The target was the ribosomal silencing factor RsfS from an unclassified Geomicrobium.

Target sequence: MNNKELLKVAVQAADGKNAQNLMALDMKGISILADYFIIGHGGSVKQVQAIANEVKSMAEKAGAEVKRMEGYQEGRWVLVDLGDVVAHIFHEEDRLYYNIEKLWGEADQVEISQMLA

Starting nanobody, numbered sequentially like the target: QVKLEESGGGLVQAGGSLRLSCAASGRTDSIQIMGWFRQTPGKERELVAAIAIGYGTTHYADSVKGRFTISRDNAKSTVYLQMNSLKPEDTAVYYCAAFGVGYGGPYWGPGTQVTVSS

In silico complex, binder last:
């Protein structure tokens, strides 16, 4: 499975659990540690956990390795590491959500509307 | 737990420079972002600069771009804010913040006063 197919799986998984303000960033010109980031948030700890679990579950069903999932218990910022794709799922009350995409504001956004259709 | 201690604040004349330091101790291997916020009385804290640990990417508020530089010494778990061409409007309490997965919200330092006189 190539990195764009993995990105689509992760985007669709997060959207399936109603992740809000979902976006994808092309990190290939920024970092060698990942090709893409997915950034989104949930309105509660339980929703953040559900989004993160769905991303993990759908990636596993598609045959990808979930390398780690951190922050799940707290549900304020959950990182799901799929290797080439890293998902960052935030609680909406966390002010750093709005600043994390600014940390990578020089990264090109990946158009994801067709992945959601 | 992560503990943050700022240093380097003080009084400086407009056009001058200061360098703030923030030393992190404790479980520093979980830190993903460190940054600087500032606050004047009666206002909310505002982001000044941040750095993503591991990735090295940085972000600056528009009001400080080109004048301030955030950097990190990975060996010492320390973040610096080089503040050049200081203006009276930069007068504030500057807070270091660290944010990491697995622990919820950010850890804050106690703050350091920066005062820029005209």
């Amino acid at each position: 499975m190539n990195n764009k197919e993995l990105l689509k799986v992760a985007v669709q998984a997060a959207d399936g659990k109603n992740a809000q303000n979902l976006m994808a960033l092309d990190m290939k010109g920024i970092s060698i540690l990942a090709d893409y980031f997915i950034i989104g948030h949930g309105g509660s700890v339980k929703q953040v956990q559900a989004i993160a679990n769905e991303v993990k579950s759908m990636a596993e069903k598609a045959g990808a390795e979930v390398k780690r999932m951190e922050g799940y218990q707290e549900g304020r910022w959950v990182l799901v590491d799929l290797g080439d794709v890293v998902a960052h799922i935030f609680h909406e009350e966390d002010r750093l959500y709005y600043n994390i995409e600014k940390l990578w504001g020089e990264a090109d956004q990946v158009e994801i509307s067709q992945m959601l259709a | 737990q992560v503990k943050l201690e700022e240093s380097g604040g003080g009084l400086v004349q407009a056009g001058g420079s200061l360098r703030l330091s923030c030393a992190a101790s404790g479980r520093t291997d979980s830190i993903q972002i460190m940054g600087w916020f500032r606050q004047t009385p009666g206002k909310e804290r505002e982001l000044v600069a941040a750095i993503a640990i591991g990735y090295g990417t940085t972000h600056y508020a528009d009001s400080v771009k080109g004048r301030f530089t955030i950097s990190r010494d990975n060996a010492k778990s320390t973040v610096y804010l080089q503040m050049n061409s200081l203006k009276p409007e930069d007068t504030a309490v500057y807070y270091c913040a660290a944010f990491g997965v697995g622990y919820g919200g950010p850890y804050w330092g106690p703050g350091t006063q920066v005062t820029v006189s005209s």

All structures and binding outcomes described here were computed rather than measured.

## Mutant 1: G102D + P106R

Per the model, G102D + P106R probably impaired recognition of the target, so the starting nanobody remained the template, the best design so far. In CDR3, G102 had grazed target G71, E74 and W77, while P106 made no consistent contact. The mutant could not be placed reliably. An aspartate near target E74 may have been repelled, but neither mutation was tested alone.

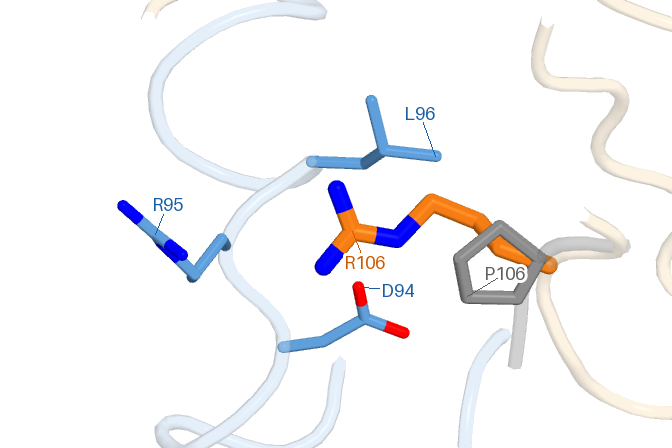
P106R overlaid on the template's pose near target D94, R95 and L96, with the old side chain gray, the new one orange and target residues blue. These views use one predicted model apiece and draw its polar contacts as dashes; the text goes by what most predictions agree on, which may be fewer bonds.

## Mutant 2: Y55L + G102S

Introducing Y55L + G102S brought a decline in predicted binding. Y55, in CDR2, had rested against target S31, L33 and F37, and the mutant had no dependable pose. Either the lost aromatic ring or the loss of glycine's flexibility at binder position 102 could have been responsible.

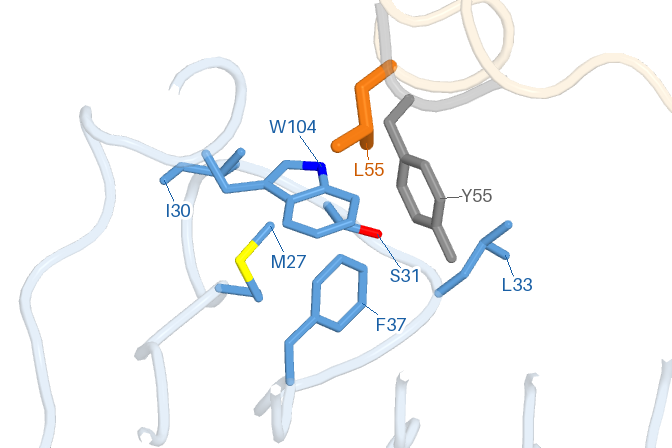
Y55L beside target S31, L33, F37 and W104.

## Mutant 3: A50Y

The prediction for A50Y was an improvement. This CDR2 alanine had scarcely reached target L103. Tyrosine lay against that leucine and hydrogen-bonded to the backbone of target Y98, apparently filling spare room with a ring while anchoring its polar tip. The mutant became the template.

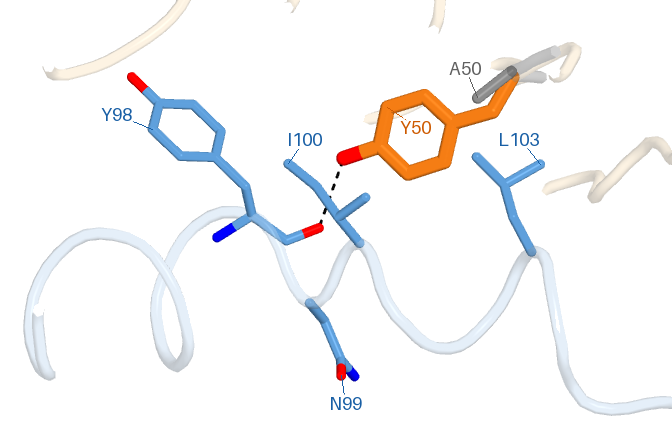
A50Y with target Y98, I100 and L103.

## Mutant 4: V101I

For predicted binding, V101I was detrimental, and it was set aside. Valine and isoleucine at this CDR3 position both met target E70, W77 and L79. The extra carbon found no new partner, and the contacts did not explain the decline.

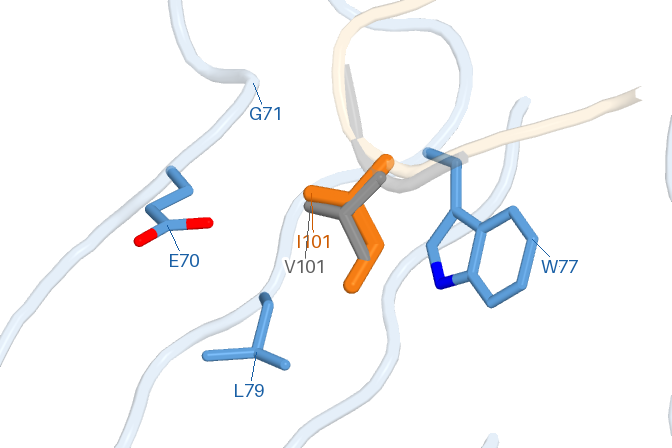
V101I against target E70, W77 and L79.

## Mutant 5: T57L + G100A + V101I

According to the model, T57L + G100A + V101I probably enhanced recognition. In CDR2, T57 had only brushed target L103, whereas leucine nestled against the hydrophobic target residues I30, L103 and W104. Binder A100 remained at the fringe of target W77, and I101 kept valine's partners. Since V101I alone had been unfavorable, the new leucine contacts were a plausible source of the gain, though alanine might also have steadied CDR3. All three mutations were carried forward.

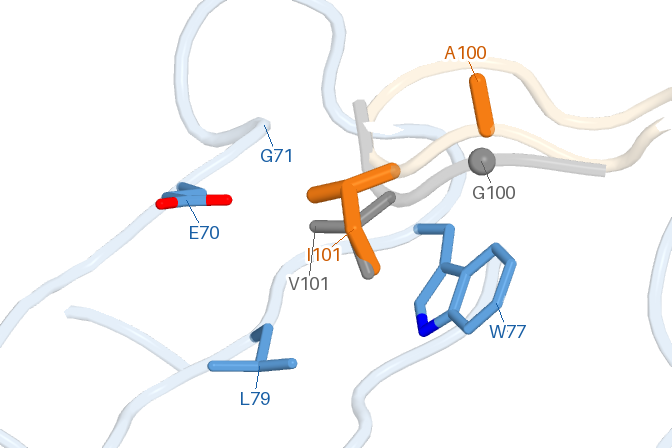
V101I and G100A near target E70, W77 and L79.

## Mutant 6: Q32A + L57S + F99L

With Q32A + L57S + F99L came a steep decline in modelled binding. In the template, Q32 of CDR1 leaned on target W77, L57 covered target I30, L103 and W104, and F99 of CDR3 met target Y98 and I100. No reliable pose emerged for the mutant. Shrinking all three side chains probably removed too much packing surface, and the template was kept.

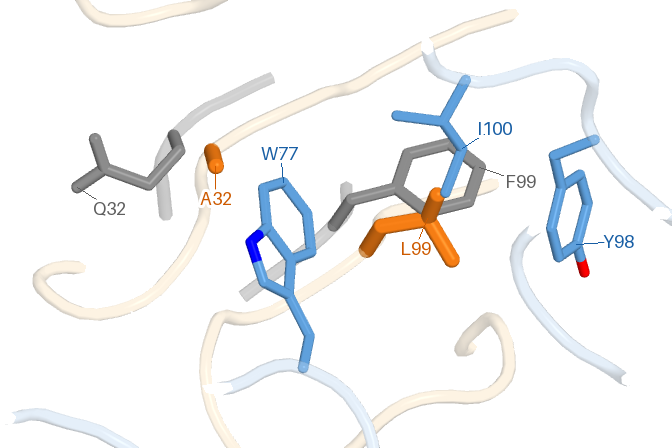
F99L and Q32A near target W77, Y98 and I100.

## Mutant 7: Y50T + G105L

The computed result for Y50T + G105L was a major setback. Threonine lost the tyrosine's hydrogen bond to target Y98 and its contact with target I100, and hardly reached target L103. In CDR3, leucine made no more contact with target D94 and Y98 than glycine had. The contacts therefore pointed to the shortened residue at binder position 50 as the likelier cause.

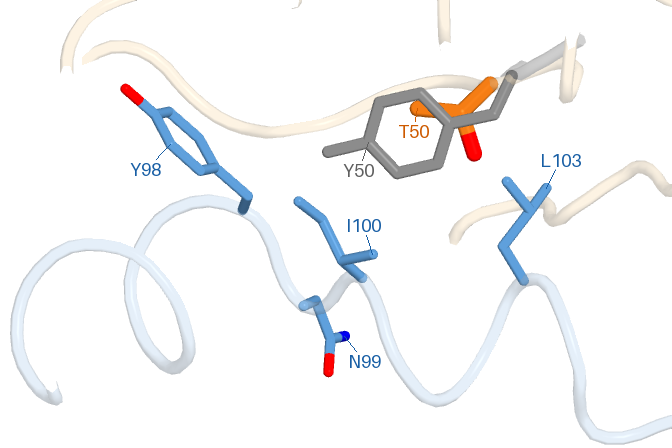
Y50T with target Y98, I100 and L103.

## Mutant 8: F99I

For expected binding, F99I was strongly detrimental. The phenylalanine had lain against target Y98 and I100, and with isoleucine the complex could not be modelled with confidence. This template seemed to depend on the broad, flat ring, which a shorter, branched side chain could not replace.

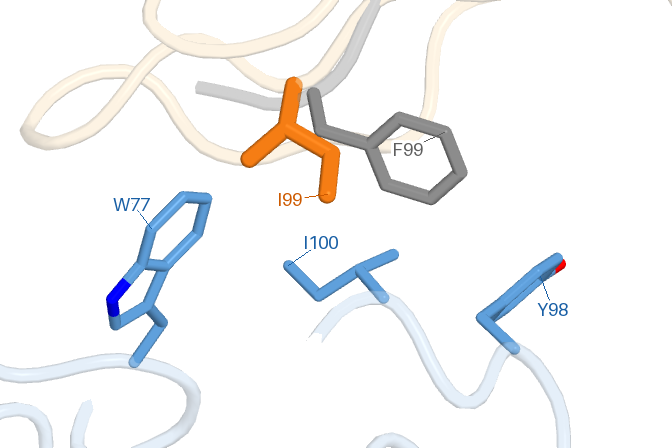
F99I overlaid on the template's pose near target W77, Y98 and I100.

## Mutant 9: I33T + Y50N

By the model's estimate, I33T + Y50N probably impaired recognition severely. I33, in CDR1, had bridged target W77, I100 and L103, and threonine retained only L103. Asparagine also kept only that leucine, without the backbone hydrogen bond to target Y98. Binder F99 lost target I100, and binder P106 lost target Y98. Small polar residues appeared ill suited to this hydrophobic patch, so the template stood.

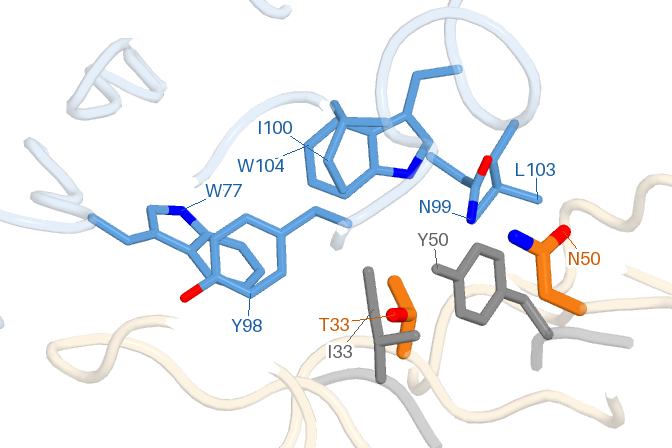
I33T and Y50N near target W77, Y98, I100 and L103.

## Mutant 10: Y55F + G104L

Introducing Y55F + G104L produced a large drop in predicted binding. Phenylalanine stayed against target S31 and F37 and added L33, but lacked the tyrosine's hydrogen bond to target W104. In CDR3, leucine pressed against target R76, which glycine had only skirted. Binder L57 also lost target L103. The missing hydroxyl or new bulk in CDR3 could each have contributed.

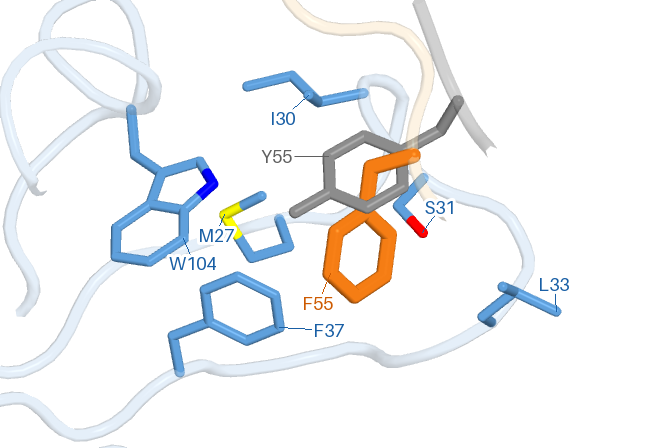
Y55F among target S31, L33, F37 and W104.

## Mutant 11: Y55Q

The prediction for Y55Q was an essentially neutral change, and the template kept tyrosine. Glutamine made only glancing contact with target S31 and F37 and no hydrogen bond to target W104, while binder L57 again lost target L103. These interactions thus seemed dispensable, casting suspicion on G104L in the preceding mutant.

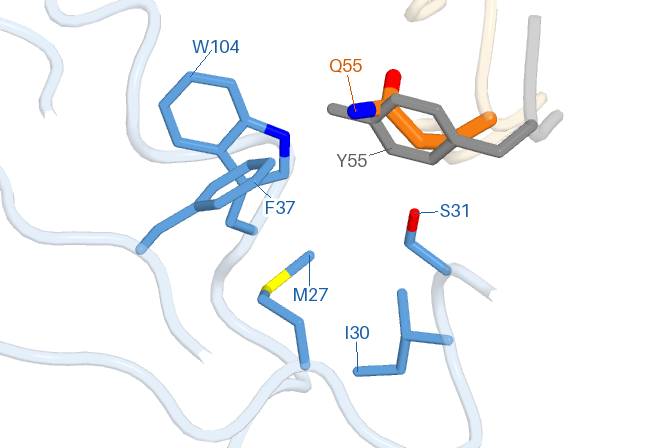
Y55Q near target S31, F37 and W104.

## Mutant 12: G105H

For modelled binding, G105H was beneficial, and it entered the template. Glycine had hovered near target D94 and Y98, whereas histidine settled against Y98. Binder G102 also gained a backbone-to-backbone hydrogen bond with target R76. A flat ring may have suited the target tyrosine and helped seat CDR3 along the target's strand.

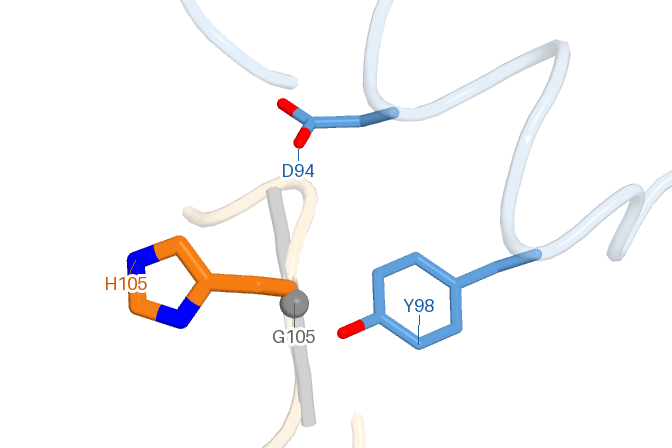
G105H beside target D94 and Y98.

## Mutant 13: Q32V + Y50F + H105K

Per the model, Q32V + Y50F + H105K probably weakened recognition. Valine preserved the contact with target W77, and lysine that with target Y98. Phenylalanine kept target I100 but lost L103 and, having no hydroxyl, the bond to the Y98 backbone. Binder H59 gained a hydrogen bond to the backbone of target K102, but binder Y55 lost target F37 and binder G102 lost its bond to target R76. The lost hydrogen bonds offered a plausible explanation, without singling out one mutation.

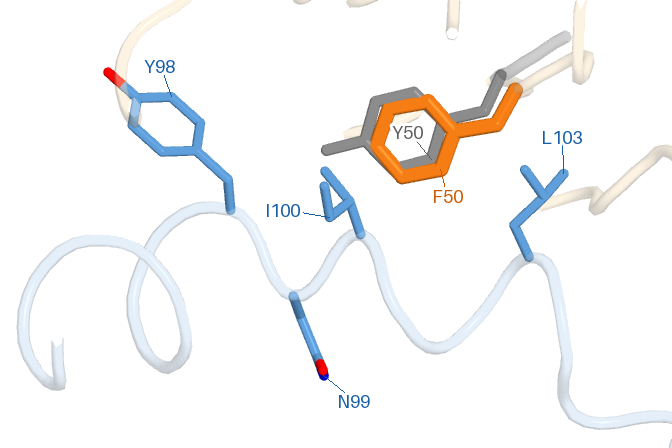
Y50F with target Y98, I100 and L103.

## Mutant 14: L57Q + G102S + G104R

Adding L57Q + G102S + G104R caused a sharp fall in predicted binding and left no trustworthy pose. Binder L57 had covered target I30, L103 and W104, and binder G102 had formed backbone hydrogen bonds with target R76 and W77. Glutamine was less hydrophobic, serine may have disturbed the backbone pairing, and arginine brought bulk and like charge toward target R76. Their effects could not be separated.

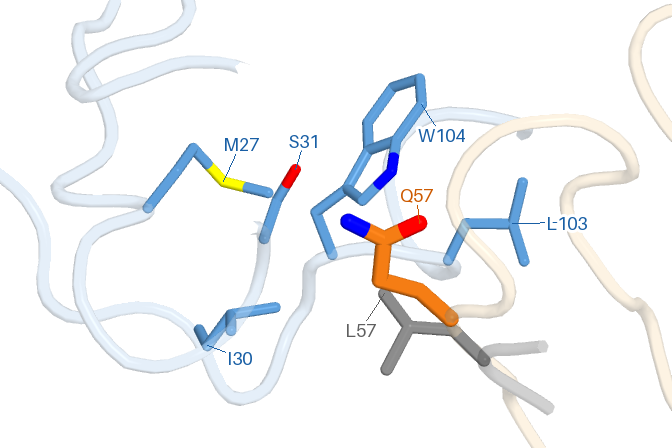
L57Q near target I30, L103 and W104.

## Mutant 15: Q32R + Y55Q

The computed outcome for Q32R + Y55Q was an improvement, and both joined the template. Arginine kept the contact with target W77 and added a salt bridge to target E70, despite the like charge of target R68 nearby. Glutamine exchanged the tyrosine's packing and bond to target W104 for a hydrogen bond to target S31, and binder L57 lost target L103. Because Y55Q had been neutral in an earlier template, the salt bridge was the likelier contributor.

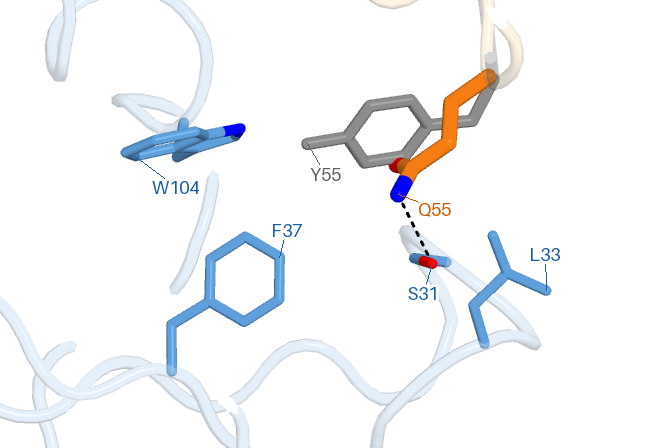
Y55Q near target S31, L33, F37 and W104.

## Mutant 16: F99I + Y103R

For predicted binding, F99I + Y103R was beneficial, and the pair was retained. Isoleucine rested on target W77 instead of Y98 and I100, while binder H105 gained contact with target D94. In CDR3, arginine lay against target E74 as tyrosine had, now with a complementary charge, although no salt bridge was seen. F99I alone had fared very poorly earlier, so its acceptance here presumably depended on Y103R or on the mutations adopted in between.

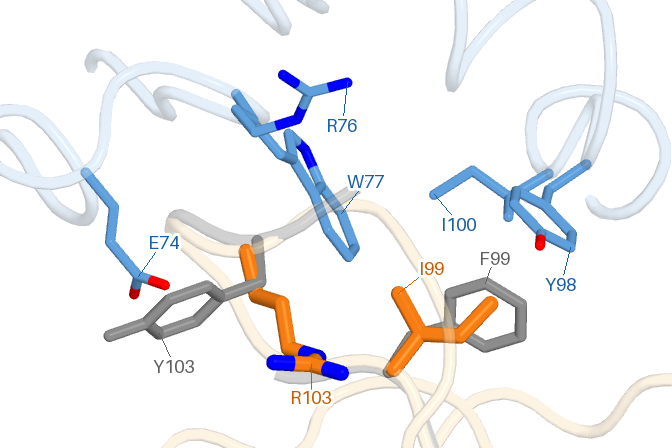
F99I and Y103R near target E74, W77, Y98 and I100.

## Mutant 17: G104N

In the model, G104N probably impaired recognition greatly, and the template was unchanged. The glycine had lightly touched target R76, W77, D94 and Y98, and the asparagine mutant had no reliable pose. Together with the leucine and arginine mutants, this suggested that binder position 104 had little room for a side chain or needed a backbone shape favoring glycine.

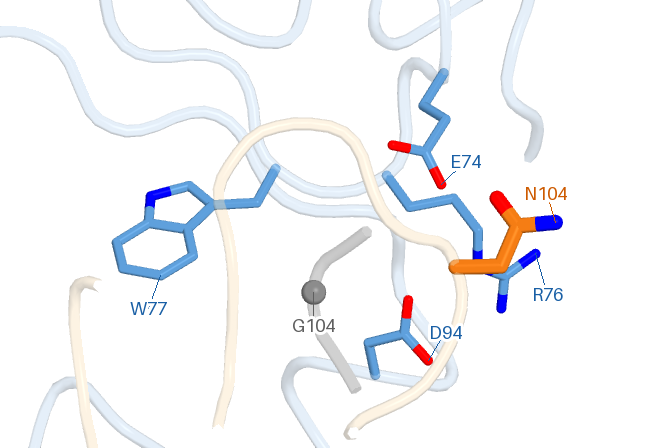
G104N overlaid on the template's pose near target E74, R76, W77 and D94.

## What the predictions favored

The best design was mutant 16, which had a confidently modelled interface and far better predicted binding than the starting nanobody.

Final sequence: QVKLEESGGGLVQAGGSLRLSCAASGRTDSIRIMGWFRQTPGKERELVAYIAIGQGLTHYADSVKGRFTISRDNAKSTVYLQMNSLKPEDTAVYYCAAIAIGRGHPYWGPGTQVTVSS

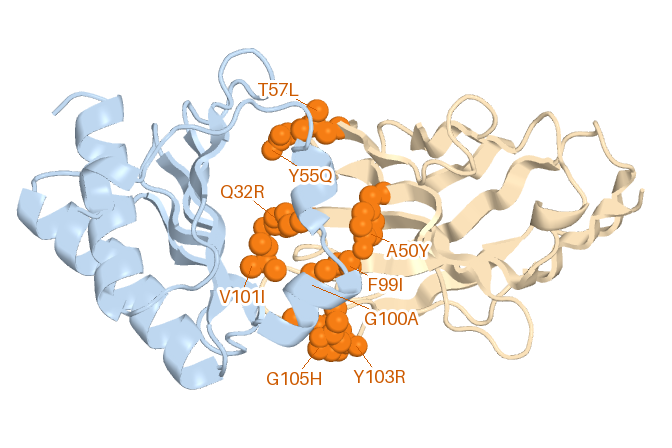
The final complex, with the target pale blue, the binder pale orange and side chains that differ from the start as orange spheres.

The predictions favored hydrophobic coverage of target W77, L79, I100 and L103, supplied by binder I33, Y50, I99 and I101, with binder L57 against target I30. Tyrosine at binder position 50 combined packing with a hydrogen bond to the backbone of target Y98. That target residue was also surrounded by binder F37, H105, P106 and W108, and the histidine hydrogen-bonded to target D94.

Around this core, the model favored arginines at binder positions 32 and 103, facing the acidic target residues E70 and E74, although neither was tested alone. Binder position 55 accepted tyrosine or glutamine beside target S31, while the preference at binder position 99 depended on the surrounding sequence.

The predictions argued against replacing binder Y50, against polar residues at binder positions 33 and 57, and against giving up the glycine at binder position 102, whose backbone paired with target R76 and W77, though these warnings came from combined mutations. The most direct warning concerned binder G104, where a single substitution was enough to cause a large predicted loss.